Binding this site on the importin N-terminal domain-containing protein from Euphyllophyta meant covering greasy helical faces while accommodating the charged side chains and exposed loop backbone beside them. The starting minibinder approached it mainly with its first and third helices. All structures and outcomes here came from computation, and no affinity was measured.

Target: MAFSSADLLAVCGLLEKALSQDESLRKPAESALTAGENNPGFCSLLLEIMASKDINVNSSARWLASVYLKNNINHCWRVRRDSPVTDEEKSYVRNKLLDLIREENSQIAVQLALVICKIARFDYPKEW

Starting binder: MRRMRAIVDFLVRLLRRNGMFRLASQIESLARAREEAGLTDPESIIRLIEEFEELIEAYDRQQ

Folding the sequences together gives this model.
Amino acid sequence: MAFSSADLLAVCGLLEKALSQDESLRKPAESALTAGENNPGFCSLLLEIMASKDINVNSSARWLASVYLKNNINHCWRVRRDSPVTDEEKSYVRNKLLDLIREENSQIAVQLALVICKIARFDYPKEW
Amino acid sequence: MRRMRAIVDFLVRLLRRNGMFRLASQIESLARAREEAGLTDPESIIRLIEEFEELIEAYDRQQ
Repeated sequence: MAFSSADLLAVCGLLEKALSQDESLRKPAESALTAGENNPGFCSLLLEIMASKDINVNSSARWLASVYLKNNINHCWRVRRDSPVTDEEKSYVRNKLLDLIREENSQIAVQLALVICKIARFDYPKEW
Repeated sequence: MRRMRAIVDFLVRLLRRNGMFRLASQIESLARAREEAGLTDPESIIRLIEEFEELIEAYDRQQ
């Protein structure tokens, strides 16, 4: 499951708009982010943003990506035929999250901890 | 319970690394208490994870 640099930049832009106090920017961006859960690979894209060390991705955008990632897992991780999240993507996400043990932003660390708990609730004991 | 211990260790290390010592200790103590009580079946472990979520969410609300 691969995303282009353009996909990553577009979602980062949506996250920045979703953080805006300007309702005309914020509401359409929030709607697009919510709808994004239906796109295969969106889970992986949010994770890449959360884990990003790129100085152009600010910590608020990383934090919001983690919130949407958590919600995406809560809605889409359950095993079903039409799930946008494949078994391959789930394995990628589980392994990538473990690499984030060194996270130094406490607000993001809290969201990472919650993400791990939500995945564990679905996957324990068989898959995780 | 051994796979759950790995999850607990990860959570505790992550939280301590970020200065959340009280929360990390609460999670560690809860896991230890459940293990000592013999509550190691999958359903008990899932409830334990739910309790971890509640502790973390409560911490997050107070920040």

Each mutant was built on the template, the best design up to that point. Below, residues numbered up to 63 are the binder's, and higher numbers are the target's.

## Mutant 1

The changes were p.Arg3Gln in helix 1 and p.Asp60Glu in helix 3. Arg3 had hydrogen-bonded to the target's Pro125 backbone, while Asp60 touched Val110 and hydrogen-bonded to Gln111. Per the model, the pair probably boosted affinity, and it became the template. Gln3 lay against Tyr124 and Trp128, and Glu60 kept the earlier contacts. A neutral amide may have suited that aromatic patch, though neither change was tested alone.

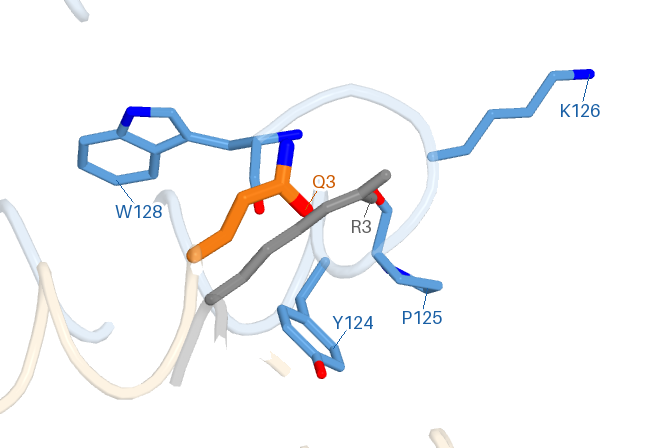
The p.Arg3Gln change near Tyr124, Pro125 and Trp128, with the old side chain gray, the new one orange and target residues blue. In every panel, a dashed line is a polar contact in that particular model; the text goes by what most predictions agree on, which may be fewer bonds.

## Mutant 2

Helix 3 received p.Ile45Val and p.Phe52Tyr. Ile45 had rested on Tyr124, and Phe52 grazed Cys117. This variant's predicted binding outperformed the template's, so both changes were carried forward. The new side chains kept the same partners, but Ile7 gained Trp128, and Arg17 reached Ile101 and hydrogen-bonded to its backbone. The binder may have settled a little differently.

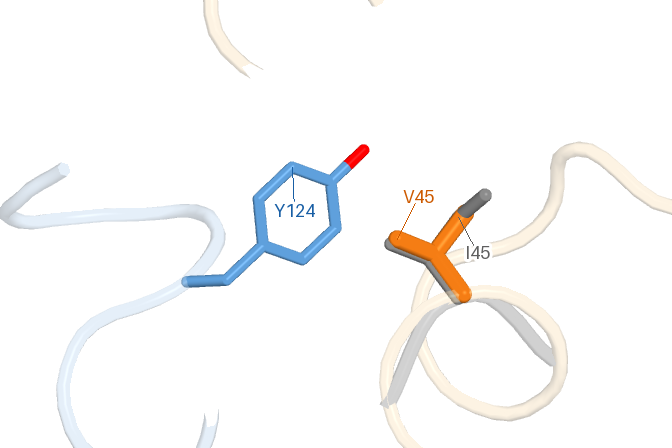
The p.Ile45Val change beside target Tyr124.

## Mutant 3

Here p.Arg13Glu accompanied p.Ser44Asn. Arg13 in helix 1 had leaned on Ile101, while Ser44 in helix 3 had no steady target partner. Judged against the template, the pair conferred about the same predicted binding and was not kept. Glu13 still touched Ile101, suggesting that charge mattered little there. Arg17 lost its backbone hydrogen bond without evident cost.

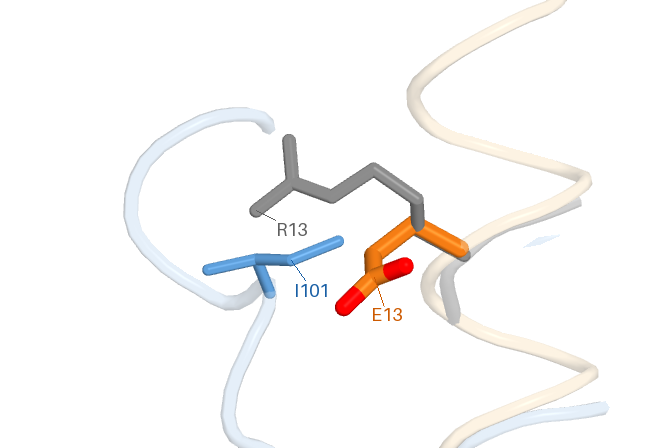
The p.Arg13Glu change beside target Ile101.

## Mutant 4

Next came p.Leu30Ala and p.Glu50Asp. Leu30 in helix 2 had made no lasting target contact, and Glu50 in helix 3 lay against Arg121. The changes hurt predicted binding and were dropped. Asp50 added a salt bridge to Arg121, so the contacts did not explain the loss. Trimming Leu30 may have loosened the binder's own fold.

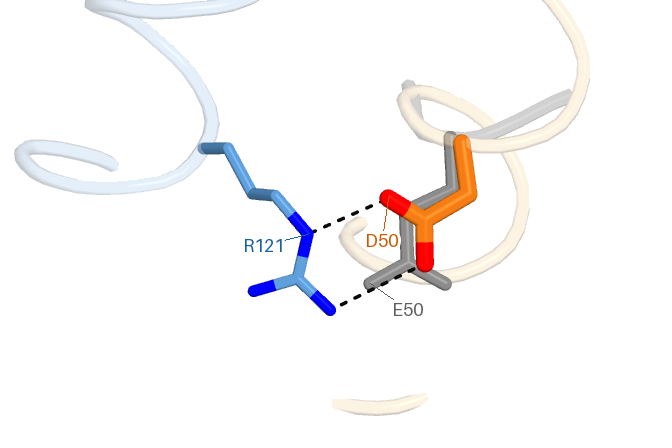
The p.Glu50Asp change beside target Arg121.

## Mutant 5

This mutant combined p.Asn18His and p.Glu53Tyr. Asn18, ending helix 1, had hydrogen-bonded to the Glu103 and Ser106 backbones, while Glu53 in helix 3 touched Cys117 and paired with Lys118 and Arg121. As modeled, binding appeared essentially unaffected, and the template stayed. His18 still hydrogen-bonded to Glu103 and Ser106. Tyr53 spread over Leu114, Cys117 and Lys118, perhaps making up for the lost salt bridges.

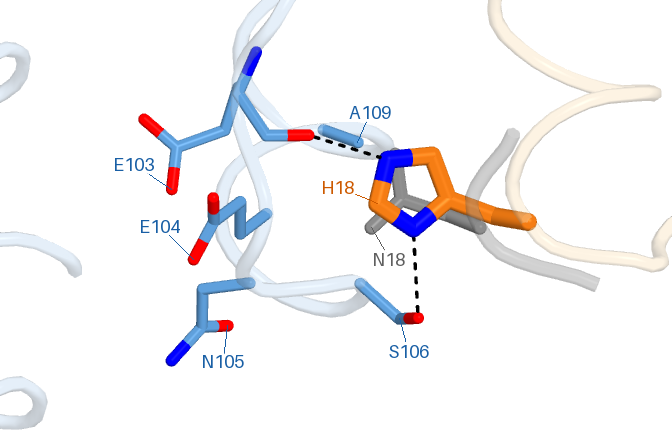
The p.Asn18His change along the target stretch from Glu103 to Ala109.

## Mutant 6

The changes were p.Gln3Lys and p.Met20Ile. Gln3 had touched Trp128, and Met20, in the loop after helix 1, covered Ser106 and Val110. Per the model, they probably lowered affinity, and neither was retained. Lys3 stayed on Trp128, but Ile20 only brushed its partners. The branched side chain may have lacked methionine's reach.

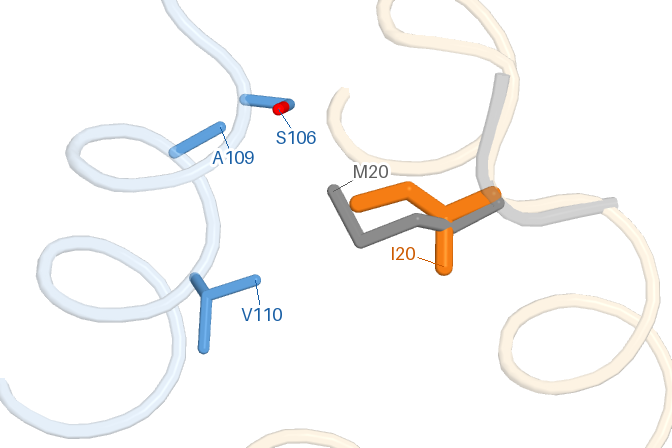
The p.Met20Ile change near target Ser106, Ala109 and Val110.

## Mutant 7

Here p.Leu14Lys joined p.Ile46Val. Leu14 in helix 1 had nestled among Ile101, Ala109 and Leu112, while Ile46 in helix 3 skimmed Arg121 and Tyr124. This variant's predicted binding fell far short of the template's. Lys14 hydrogen-bonded to the backbones of Leu100, Ile101 and Glu103 but left Ala109 and Leu112, and Val46 only skimmed Arg121. The new polar bonds probably could not repay the lost hydrophobic burial.

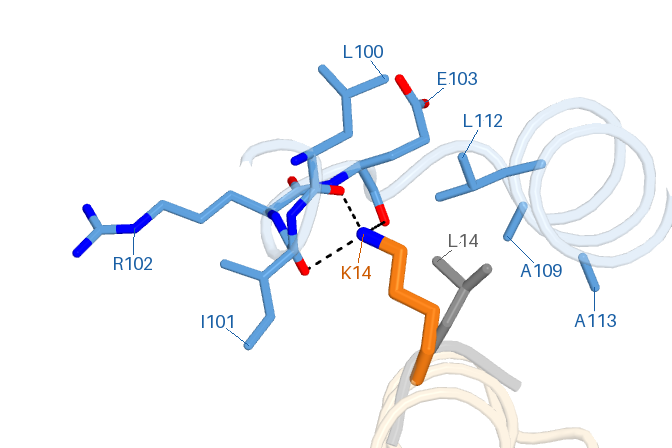
The p.Leu14Lys change among target Leu100, Ile101, Glu103, Ala109 and Leu112.

## Mutant 8

Helix 1 received p.Gln3Arg and p.Asn18Gln. Gln3 had met Trp128, and Asn18 touched Glu104, Ser106 and Ala109 besides bonding to the backbone. Judged against the template, the pair conferred diminished predicted binding. Arg3 kept Trp128, while Gln18 kept the hydrogen bonds but lost Glu104. The contacts explained little, although, as in mutant 6, a positive charge at position 3 may have contributed.

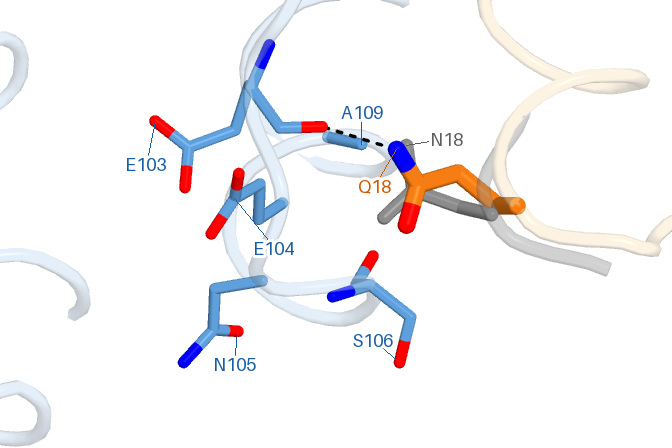
The p.Asn18Gln change near target Glu103, Glu104, Ser106 and Ala109.

## Mutant 9

Next were p.Ile49Arg and p.Glu53Asp, both in helix 3. Ile49 had sat against Cys117, Ala120 and Arg121, next to Glu53's salt bridges. The changes badly hurt predicted binding. No reliable placement emerged, so new contacts could not be read. Arginine plausibly put bulk and charge on a nonpolar patch beside the positive Arg121, though the shorter acid may have shared the blame.

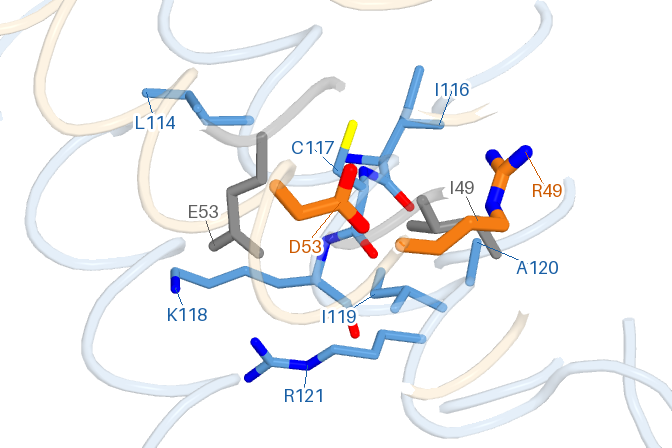
The p.Ile49Arg and p.Glu53Asp changes, overlaid on the template's pose near target Cys117, Lys118, Ala120 and Arg121.

## Mutant 10

This mutant carried p.Ile49Met and p.Glu60Arg. Ile49 had covered Cys117, Ala120 and Arg121, while Glu60 touched Val110 and hydrogen-bonded to Gln111. The modeled changes appeared to impair binding. Met49 kept isoleucine's partners, but Arg60 retained only Val110. Losing the Gln111 bond may have outweighed gains elsewhere, including a salt bridge from Glu57 to Lys70.

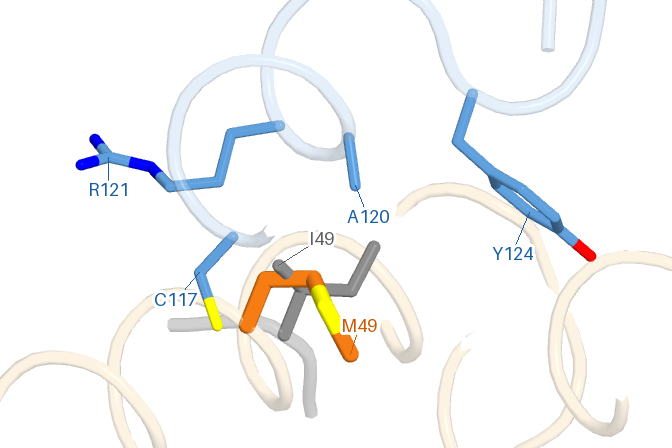
The p.Ile49Met change near target Cys117, Ala120, Arg121 and Tyr124.

## Mutant 11

The changes were p.Ile7Leu in helix 1 and p.Pro42Glu in helix 3. Ile7 had pressed on Trp128, and Pro42 on Pro125. Per the model, they probably lowered affinity sharply. Glu42 still met Pro125, but Leu7 left Trp128 and merely grazed Ile116 and Ala120. Met4 also lost Tyr124, suggesting a weakened hold on the aromatic patch.

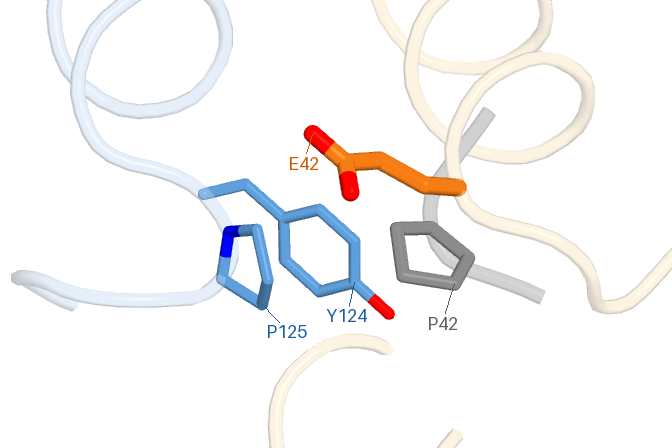
The p.Pro42Glu change beside target Tyr124 and Pro125.

## Mutant 12

Helix 1 received p.Leu11Trp and p.Arg13Trp. Leu11 had contacted Ala113 and Ile116, and Arg13 touched Ile101. This variant's predicted binding greatly underperformed the template's. Trp11 added Cys117 and Trp13 moved to Arg102, while Leu14 and Arg17 both lost Ile101. The large rings may have levered the helix off that residue.

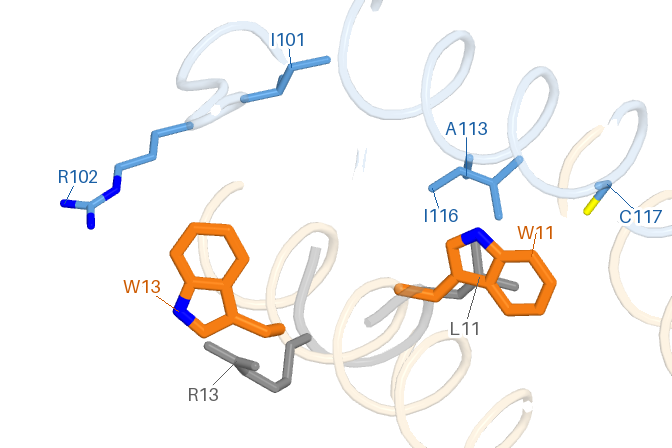
The p.Leu11Trp and p.Arg13Trp changes near target Ile101, Arg102, Ala113, Ile116 and Cys117.

## Mutant 13

Here p.Arg13Glu was paired with p.Glu50Tyr. The old residues had touched Ile101 and Arg121, respectively. Judged against the template, the pair conferred no appreciable change in predicted binding and was not adopted. Glu13 again kept Ile101, and Tyr50 lay against Arg121 and hydrogen-bonded to it. Position 50 apparently did not require an acid.

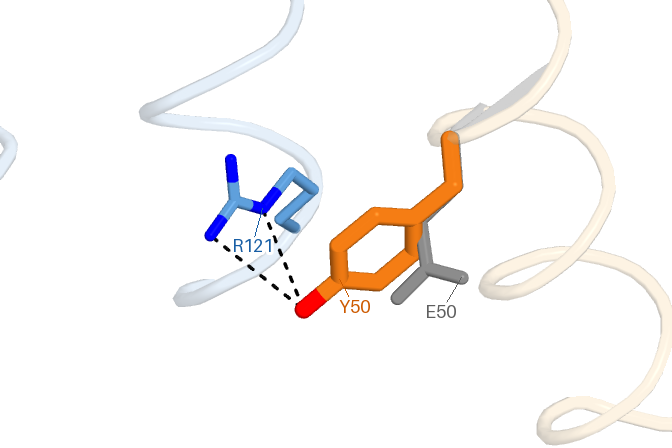
The p.Glu50Tyr change beside target Arg121.

## Mutant 14

Next came p.Glu53Asp and p.Ile56Thr in helix 3. Glu53 had bridged to Lys118 and Arg121, and Ile56 covered Ala113 and Leu114. The changes severely hurt predicted binding, despite new salt bridges elsewhere. Asp53 lost Arg121, and Thr56 lost Ala113. Since Tyr53 had been tolerated without salt bridges, reduced reach and nonpolar coverage seemed the likelier cause.

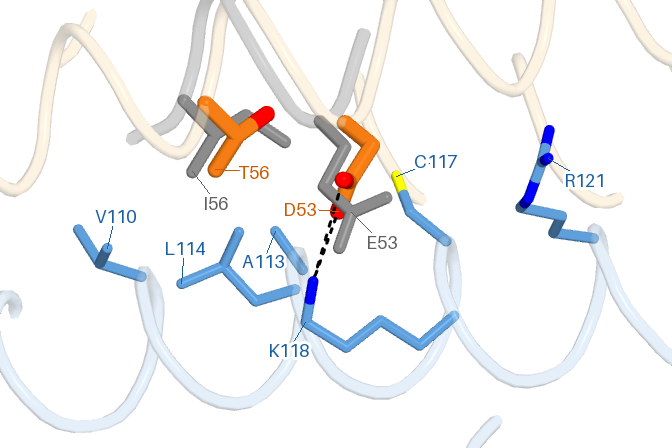
The p.Glu53Asp and p.Ile56Thr changes near target Ala113, Leu114, Lys118 and Arg121.

## Mutant 15

This mutant combined p.Ile7Leu and p.Glu50Asp, whose old residues had rested on Trp128 and Arg121, respectively. As modeled, the pair appeared to impair binding greatly. Asp50 formed its salt bridge, but Leu7 again left Trp128, and Pro42 lost Pro125. Alongside mutant 11, this suggested that isoleucine's shape mattered, although Asp50 had also appeared in a weaker prediction.

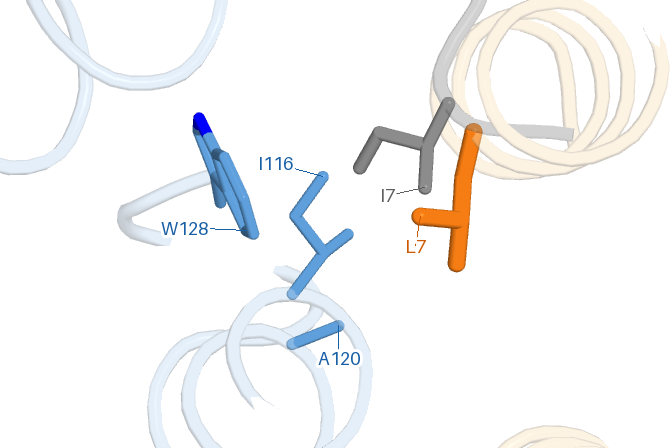
The p.Ile7Leu change near target Ile116, Ala120 and Trp128.

## Mutant 16

The changes were p.Phe10Leu and p.Asn18Lys in helix 1. Phe10 had spanned Leu98, Leu100, Ile101, Leu112 and Ile116, while Asn18 bonded to the Glu103 and Ser106 backbones. Per the model, affinity probably dropped steeply. Leu10 missed Leu100 and Leu112, probably underfilling the hydrophobic patch. Lys18 traded the Ser106 bond for the Glu104 backbone and lost Ala109, which may have added to the cost.

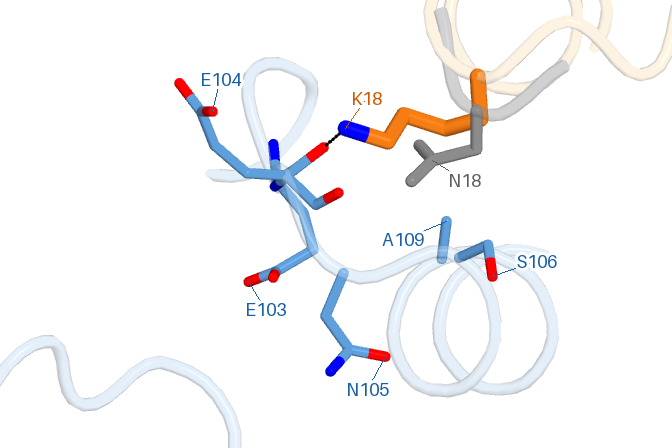
The p.Asn18Lys change near target Glu103, Glu104, Ser106 and Ala109.

## Mutant 17

Here p.Asn18His accompanied p.Glu60Trp. Asn18 had held Glu103 and Ser106, while Glu60 touched Val110 and bonded to Gln111. This variant's predicted binding trailed the template's by far. His18 behaved as in mutant 5, pointing suspicion at Trp60, which lay on Gln107 and Val110 without the Gln111 bond. Ile56 lost Ala113 and Tyr59 lost Val110, as though the ring had displaced helix 3.

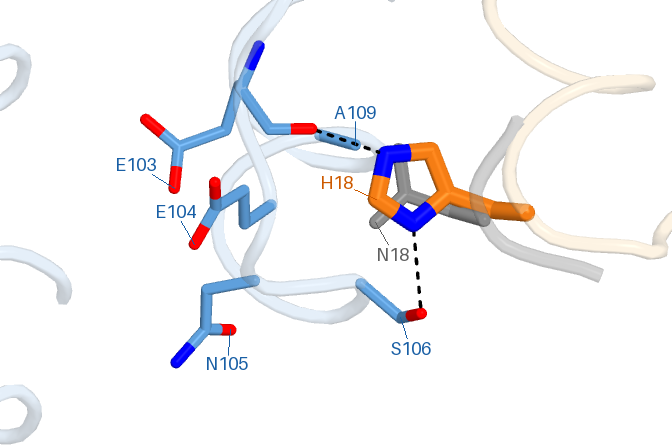
The p.Asn18His change near target Glu103, Asn105, Ser106 and Ala109.

## Mutant 18

Helix 1 received p.Phe10Leu and p.Leu11Val. Phe10 had filled the patch between Leu98 and Ile116, and Leu11 touched Ala113 and Ile116. Judged against the template, the pair conferred greatly diminished predicted binding. Leu10 again missed Leu100 and Leu112, and Val11 lost Ala113. New backbone hydrogen bonds from Gln3 apparently could not offset the thinner hydrophobic contact.

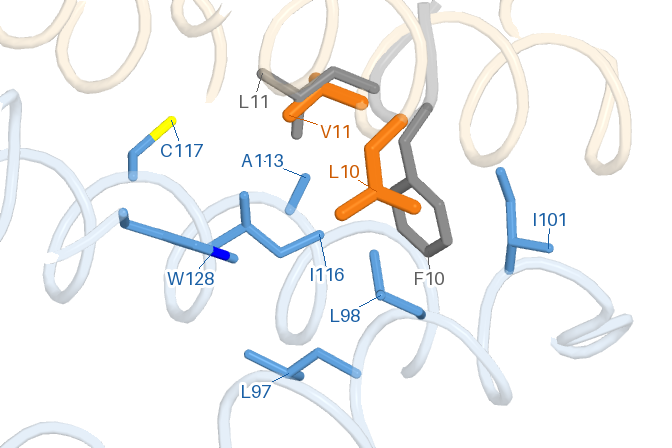
The p.Phe10Leu and p.Leu11Val changes near target Leu98, Ile101, Ala113 and Ile116.

## What the predictions favored

The best design was mutant 2, carrying p.Arg3Gln, p.Ile45Val, p.Phe52Tyr and p.Asp60Glu. Its interface was confidently modeled, and its predicted binding exceeded the starting binder's.

Final binder: MRQMRAIVDFLVRLLRRNGMFRLASQIESLARAREEAGLTDPESVIRLIEEYEELIEAYERQQ

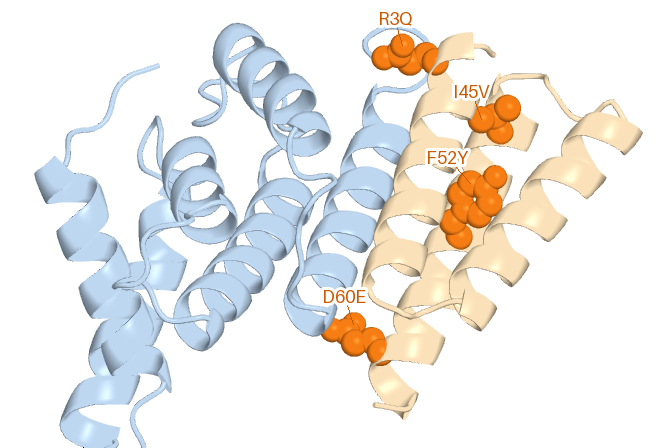
The final complex, with the target pale blue, the binder pale orange and side chains differing from the start as orange spheres.

Because changes came in pairs, individual preferences remained inferences. The predictions favored closely fitted hydrophobic side chains: Phe10, Leu11 and Leu14 on the target surface around Ile101 and Ile116, Ile7 on Trp128, Ile49 by Ala120, Ile56 on Ala113 and Leu114, and Met20 on Val110.

Around these, they favored neutral Gln3, a hydrogen-bonding Asn or His at 18, a long Glu or Tyr at 53, and an acid at 60 reaching Gln111. Position 13 tolerated either charge, and position 50 accepted tyrosine. They disfavored charge at 14 or 49, smaller side chains in the hydrophobic center, and tryptophan at 11 and 13 together or at 60. Extra polar bonds did not rescue designs that gave up central packing.